# Reading a nanobody interface on a bacterial monooxygenase

The target is an antibiotic biosynthesis monooxygenase from Colwelliaceae, possibly a single domain of it, and the binder is a nanobody. Every structure here is computed, and every verdict on binding comes from a prediction, with nothing measured.

Target sequence: MKSALLSIVLLLVTTYVQATPTNNKQVRESMKFGMQAVLIAAEGKGDELANFMLEASETVSKMDGCILYLVQQSLIDNSKVLVTELWDNKESHAASLTNEAVRAIIMKAKPIIIGMDHNPAKYIGGHGI

Starting nanobody: QVQLVESGGGLVQAGDSLRLSCAASGRTLIIYEMGWFRQAPGKERERVASIEAILGDIDYADSVKGRFTISRDNAKRTLYLQMNTLKPEDTAVYYCAAEGFLDKTYWGQGTQVTVSS

Predicted starting complex, target first:
């Protein structure tokens, strides 16, 4: 009785450990979707644009699949606002662009945006997540 | 400040497919929207498809929905139009267009698409 119960517990622990991999770097990295965005503000509007994007980040950071959403402003050209994103998958990122609160903030920012670029990327690895 | 060069036009038969490309160069970061327009002989230029740069919203003319697909490759600064199930009424000169944030529209020279029955 006790030996049979101990054998069952050991099997469950072993199966549990084998069924919950703690790190599959290659699989996790191939599934993650990154986005590097550059937004260019009208003259004298860099801080305002950065604040709009930071406001958007408050909604986006709570959405399913958002791993990272960073807003940075260039020290060389303060009209450039840089947004670095990482998502569980491309579909989660696409859903963020359909969110009504996010869209409302972007529509408020649109009059002061005079340039933009989006660079989709696969996640390779690194520090900070 | 922005230059657009179309390619991929030609003569095809009804039911065939073509892929148009539009290479953008110059100050492409000022582009707010890109699209494809067409002009058939004796007709006004009409919008075929467009893609908005900030939110990525896509719009199609009713006559091409389900047959044509607009896409872009930001790394190559290239806009595409995949045209499937072509019909004789799709015969036109196809133009790439870019609308800038500063209310200026840039046009390519156009590429001829001819669909024979």
């Amino acid at each position: 009785m006790k030996s049979a119960l101990l054998s069952i517990v050991l099997l469950l622990v072993t199966t549990y450990v084998q069924a919950t991999p703690t790190n599959n770097k290659q699989v996790r990295e191939s599934m993650k979707f990154g986005m590097q965005a550059v937004l260019i503000a009208a003259e004298g509007k860099g801080d305002e644009l950065a604040n709009f994007m930071l406001e958007a980040s408050e909604t986006v950071s709570k959405m399913d699949g958002c791993i990272l959403y960073l807003v940075q402003q260039s020290l060389i050209d303060n009209s450039k606002v840089l947004v670095t994103e990482l998502w569980d998958n491309k579909e989660s990122h696409a859903a963020s662009l359909t969110n009504e609160a996010v869209r409302a903030i972007i529509m408020k920012a649109k009059p002061i945006i005079i340039g933009m670029d989006h660079n989709p990327a696969k996640y390779i690895g690194g520090h900070g997540i | 400040q922005v230059q657009l060069v179309e390619s991929g036009g030609g003569l095809v038969q009804a039911g065939d497919s073509l892929r148009l490309s539009c290479a953008a160069s110059g100050r492409t970061l000022i582009i707010y929207e890109m699209g494809w327009f067409r002009q058939a002989p004796g007709k006004e230029r009409e919008r075929v498809a467009s893609i908005e740069a900030i939110l990525g919203d896509i719009d199609y003319a009713d006559s091409v929905k389900g047959r044509f697909t607009i896409s872009r490759d930001n790394a190559k600064r290239t806009l595409y139009l995949q045209m499937n199930t072509l019909k004789p009424e799709d015969t036109a000169v196809y133009y790439c267009a870019a609308e800038g944030f500063l209310d200026k529209t840039y046009w390519g020279q156009g590429t001829q698409v001819t669909v024979s029955s």

Numbering runs sequentially along each chain, without an antibody scheme. The nanobody sits across a target helix bearing R103, I106 and K110 and a strand running from I114 to H118. Its CDR2 loop faces the helix, while L29 in CDR1 and F101 in CDR3 lie along the strand. Binder Y32 hydrogen-bonds to target K110, and framework residue R77 forms a salt bridge with target D117.

Each round makes substitutions in the reference, the best nanobody so far, and is compared with it.

## CDR2 and the helix

What does L55F do to a leucine that rests on target R103 and I106? It underperforms in silico. No reliable pose emerges, so the contacts offer no explanation.

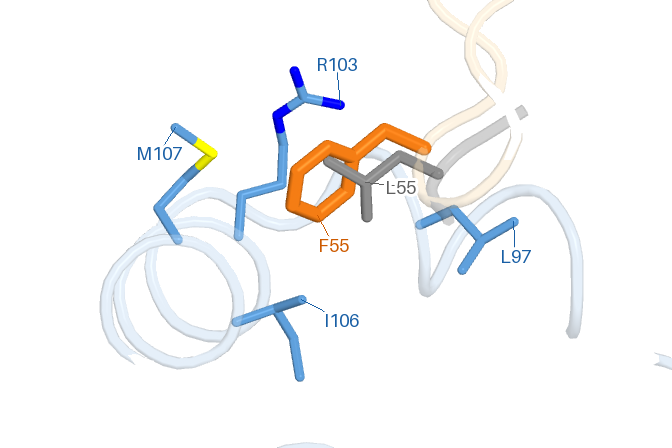
L55F near target R103 and I106, with the old side chain gray, the new one orange and target residues blue. In every panel, a dashed line is a polar contact in that particular model; the discussion ignores those that don't recur across predictions.

What if L55F comes with D57N, which neutralizes the salt-bridge partner of target R103? The calculation strongly disfavors the pair, and the pose is uncertain. Losing the charge may add to the cost of the ring.

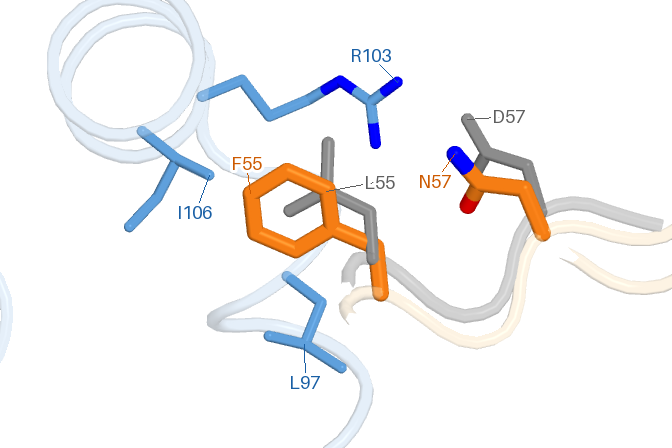
L55F and D57N overlaid on the earlier pose, near target R103 and I106.

## The strand and the helix flank

Binder L29 touches target D117 and shares a backbone hydrogen bond with M116, while binder I54 lies against target K110 and M116. How do L29R and I54R fare together? They are predicted to destabilize the complex greatly. No dependable pose results. Arginine beside target K110 could be repelled, but neither substitution is isolated.

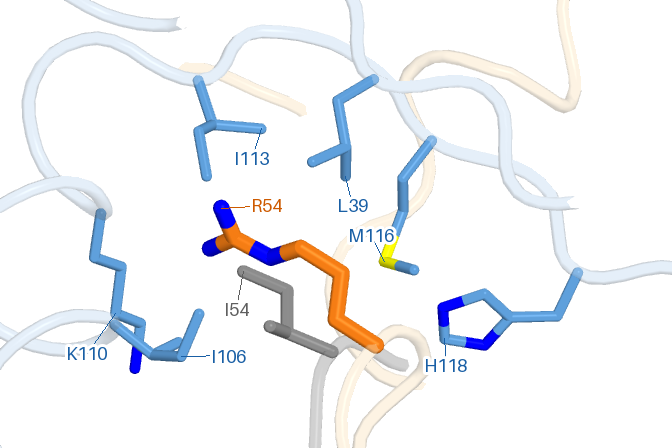
I54R overlaid on the earlier pose, near target K110 and M116.

What about L29F alone, at that contact with target M116 and D117? It is disfavored by the calculation. The model cannot place the nanobody with confidence, leaving the cause open.

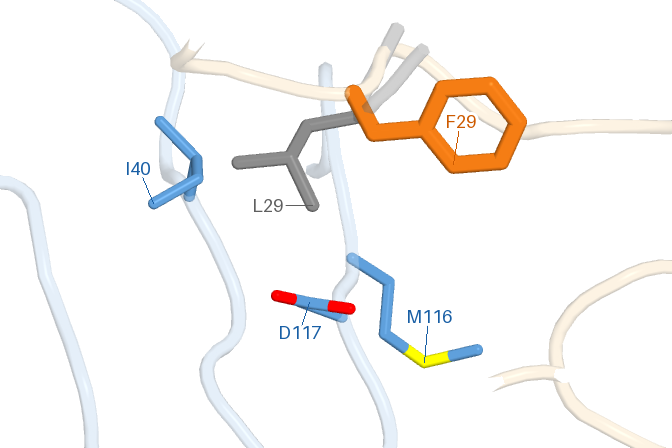
L29F near target I40, M116 and D117.

What happens when D57F replaces the salt bridge to target R103 with an aromatic ring? The variant performs about equally in silico, and the reference stays. The pose shifts, with F57 lying against target L97, T98, V102 and R103. Binder I30 gains target I114, and binder I54 gains target I113 and a backbone hydrogen bond to H118. Meanwhile the R77 salt bridge disappears, L55 leaves target R103, and F101 leaves target I114. Gains and losses appear to cancel.

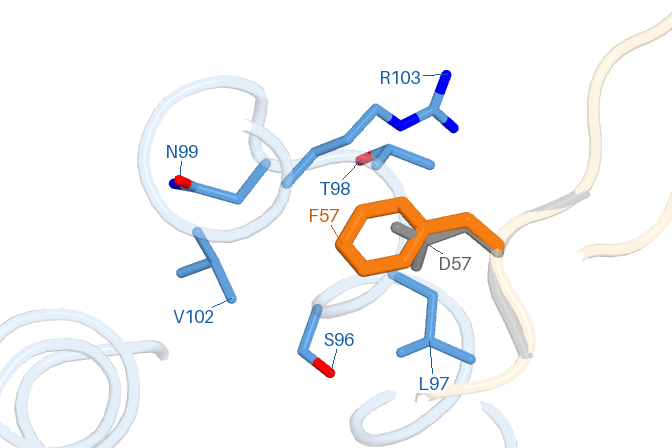
D57F near target L97, T98, V102 and R103, with the old binder overlaid on the new pose.

Binder I30 only grazes target I114 and G115. How does I30L fare with D57E, which lengthens the acid paired with target R103? The combination underperforms in silico, with no settled pose. Keeping the negative charge is evidently not enough in this pairing.

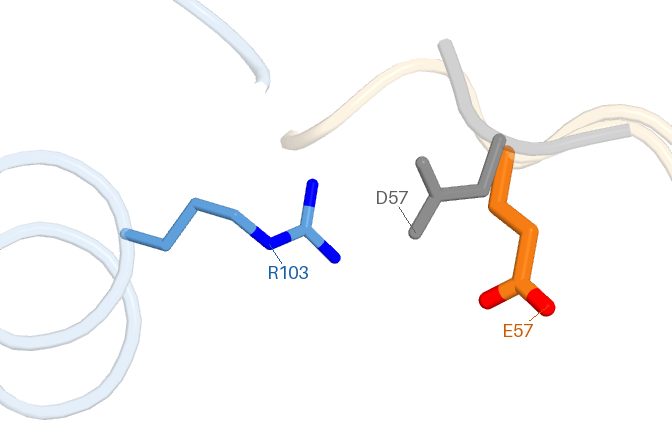
D57E overlaid on the earlier pose, near target R103.

What does L29Y do in place of the leucine beside target M116 and D117? It is predicted to stabilize the complex and becomes the reference. Y29 keeps the backbone bond to target M116 and trades the D117 contact for I40. Ring packing on that hydrophobic side chain may help, although L29F shows that a ring alone does not guarantee a gain.

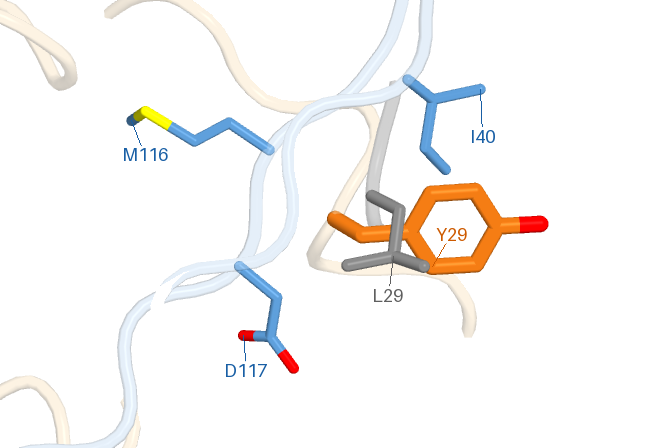
L29Y near target I40, M116 and D117.

## Positions 54 and 55 and their surroundings

With Y29 in place, how does L55F fare at the contact with target R103 and I106? The calculation disfavors it heavily. Again there is no trustworthy pose to show why.

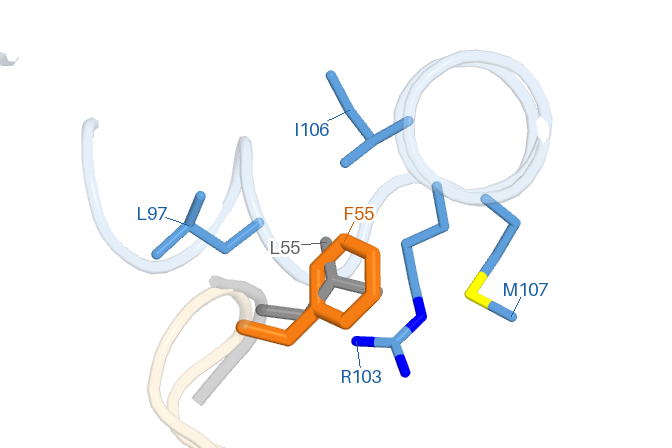
L55F near target L97, R103, I106 and M107.

Binder Y29 rests on target I40, and binder I54 now on target I106 and M116. What follows from Y29V with I54G? The pair underperforms by a wide margin in silico and yields no firm pose. Both side chains shrink, probably leaving hydrophobic target surface uncovered.

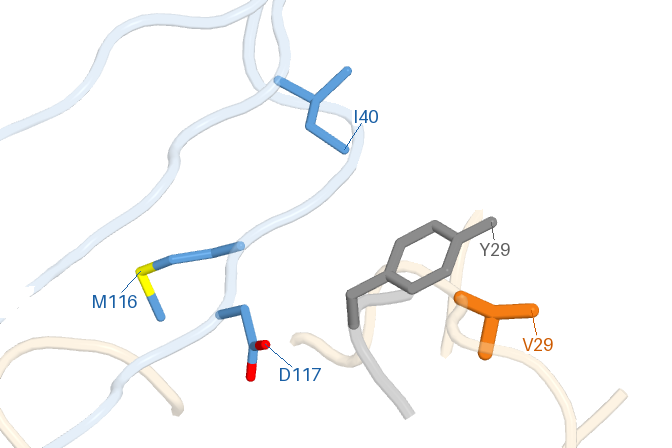
Y29V overlaid on the earlier pose, near target I40 and M116.

What about E52N, at a residue that skims target K110, together with L55G, at the contact with target R103 and I106? A large destabilization is predicted, and the pose is unresolved. Glycine removes the packing side chain and loosens the loop, though losing an acid near the lysine could also matter.

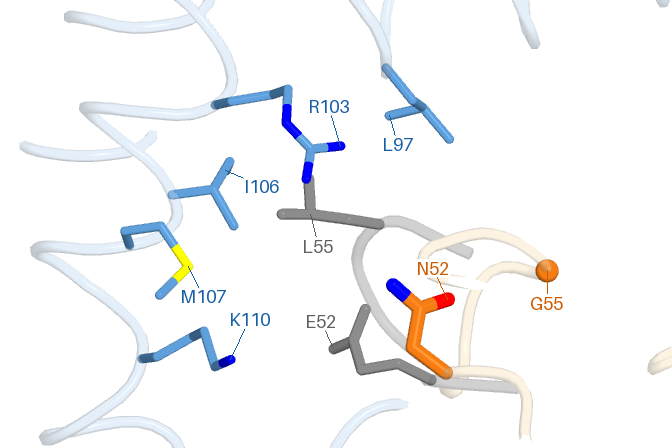
L55G and E52N overlaid on the earlier pose, near target R103, I106 and K110.

What does I54L, which moves a side-chain branch, do against target I106 and M116? It outperforms the reference in silico and is carried forward. L54 keeps both contacts and adds target K110 and I113. Binder L55 also reaches target M107, while Y32 loses its hydrogen bond to target K110. Leucine branches farther from the backbone, which may fit better between helix and strand.

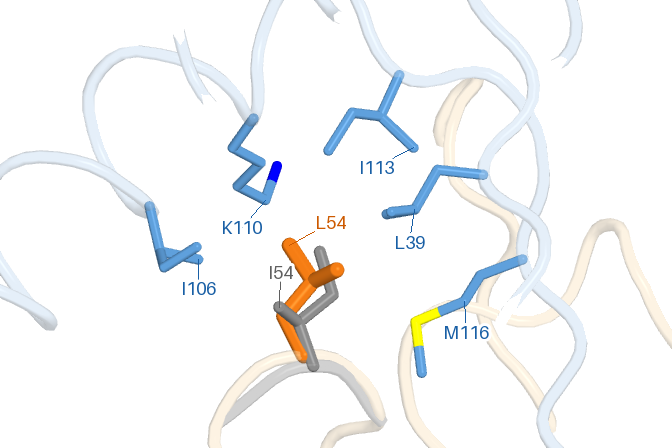
I54L among target I106, K110, I113 and M116.

## CDR1 and CDR2 across the site

How does Y29F fare, removing the hydroxyl from the ring on target I40? It is strongly disfavored by the calculation, and no clear pose forms. Y29's hydrogen bond to target M116 uses only backbone atoms, so the contacts do not explain the drop.

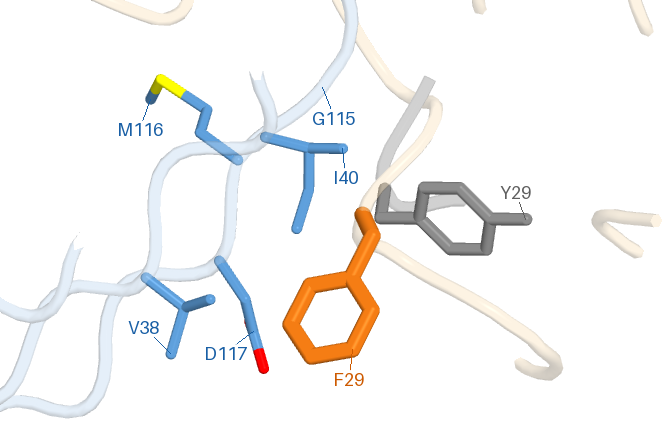
Y29F near target I40, M116 and D117.

Binder A53 hardly reaches target M116 and H118, while L55 covers target R103, I106 and M107. What do A53N and L55W achieve? They are predicted to destabilize the complex. Both new residues keep the old contacts, but binder L54 loses target I113. Tryptophan's extra bulk finds no new partner, though either substitution could be responsible.

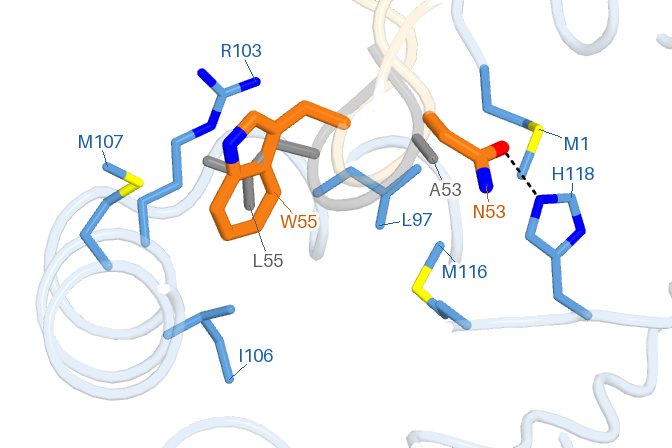
L55W and A53N near target R103, I106, M107, M116 and H118.

What if I30T, at the faint contact with target I114 and G115, accompanies L55F, over target R103, I106 and M107? The calculation favors this pair, which becomes the reference. T30 stays marginal, F55 keeps leucine's partners, and binder L54 loses target I113, so the contacts do not account for the gain. Given the earlier L55F results, the ring may need L54 or T30, or T30 may supply the benefit itself.

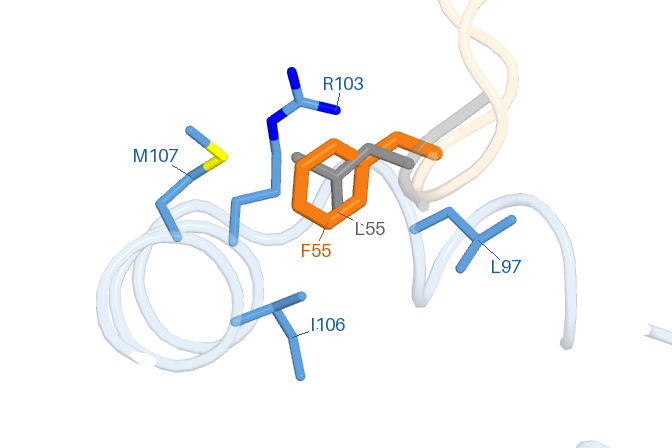
L55F near target L97, R103, I106 and M107.

How does T30N, at the edge of target I114 and G115, fare with D57P, at the salt bridge to target R103? The variant underperforms badly in silico and lacks a credible pose. Proline removes the charge and constrains the backbone, a plausible cost that cannot be separated from T30N.

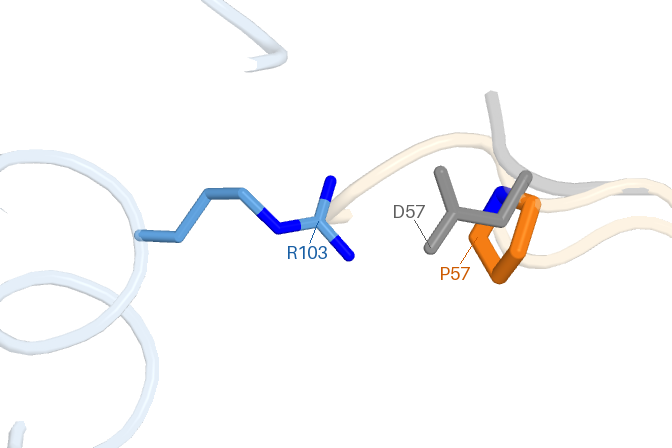
D57P overlaid on the earlier pose, near target R103.

## CDR3 and CDR1 along the strand

Binder F101 spans target I113, I114, G115 and M116. What does F101L do? It is predicted to destabilize the complex sharply. L101 keeps the other contacts but loses target G115. Glycine has no side chain, so a flat ring can probably lie against the backbone there as a branched leucine cannot.

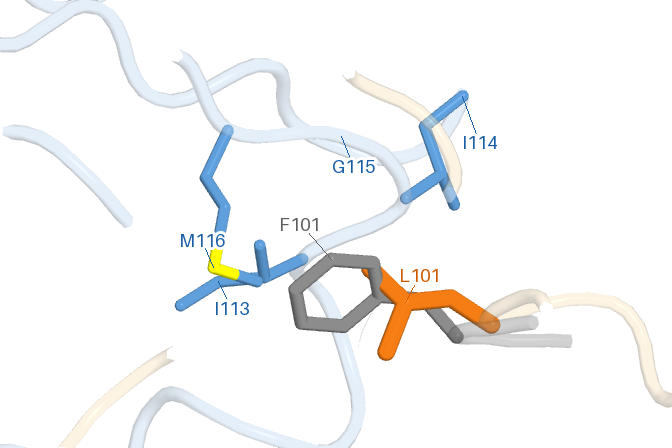
F101L beside target I113, I114, G115 and M116.

What comes of Y32K, at a ring resting on target K110, with A53W, at a residue just brushing target M116 and H118? The pair is disfavored by the calculation. The pose shifts, W53 meets target M116, K32 holds no lasting contact, and binder L102 loses target I114. Repulsion between the lysines or crowding by tryptophan could contribute.

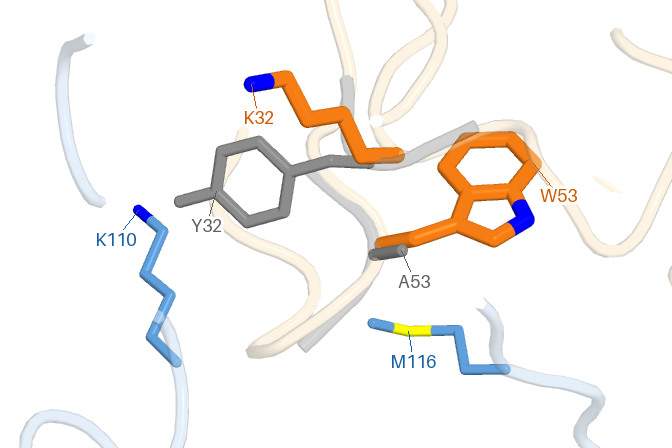
A53W and Y32K near target K110 and M116.

With T30 and F55 present, what does Y29F do to the residue on target I40? The calculation shows no real preference, so Y29 stays. F29 retains both the I40 contact and the backbone bond to target M116. The hydroxyl seems dispensable here, suggesting that the earlier penalty depends on the rest of the nanobody.

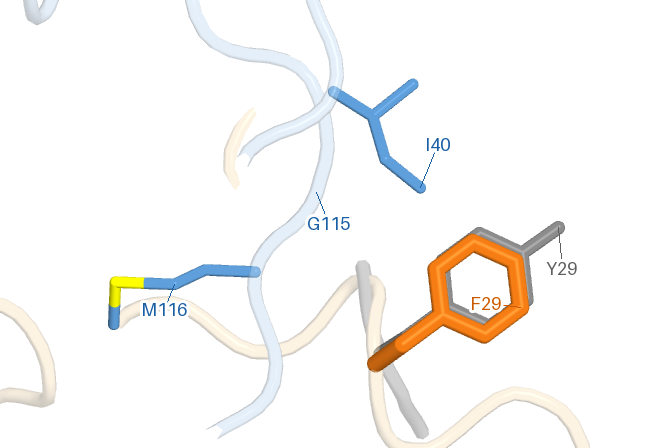
Y29F near target I40, G115 and M116.

## What the target wants

The best design carries L29Y, I30T, I54L and L55F. It far outperforms the start in silico, with a confidently predicted interface.

Final nanobody: QVQLVESGGGLVQAGDSLRLSCAASGRTYTIYEMGWFRQAPGKERERVASIEALFGDIDYADSVKGRFTISRDNAKRTLYLQMNTLKPEDTAVYYCAAEGFLDKTYWGQGTQVTVSS

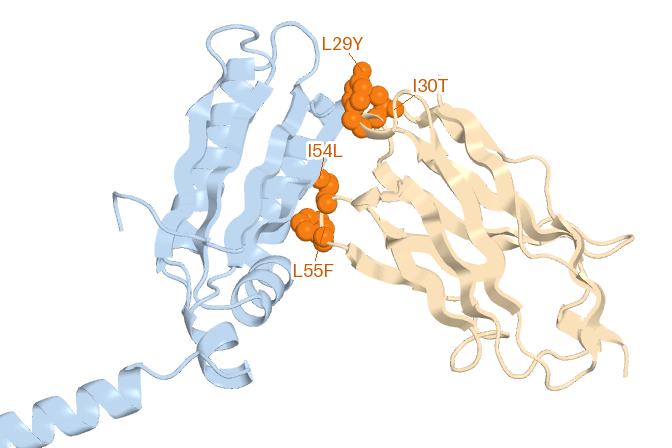
The final complex, with the target pale blue, the binder pale orange and the side chains that differ from the start as orange spheres.

Along the strand, the predictions favor aromatic rings. Binder F101 covers target I113 through M116, with L102 beside it on target I114. Binder Y29 rests on target I40 and bonds through its backbone to M116, and tyrosine is more dependable here than phenylalanine.

At the helix, they favor leucine at binder position 54, against target I106, K110 and M116. Position 55 suits a hydrophobic residue over target R103, I106 and M107, with phenylalanine favored only alongside L54 and T30. Binder Y32 stays on target K110. Salt bridges from binder D57 to target R103 and from binder R77 to target D117 complete the site, although F57 does about as well as D57 in a shifted pose.

The predictions argue against leucine at binder position 101. On the weaker evidence of paired substitutions, they also discourage glycine at 54 or 55, proline at 57, tryptophan at 53 or 55, and positive charges facing target K110.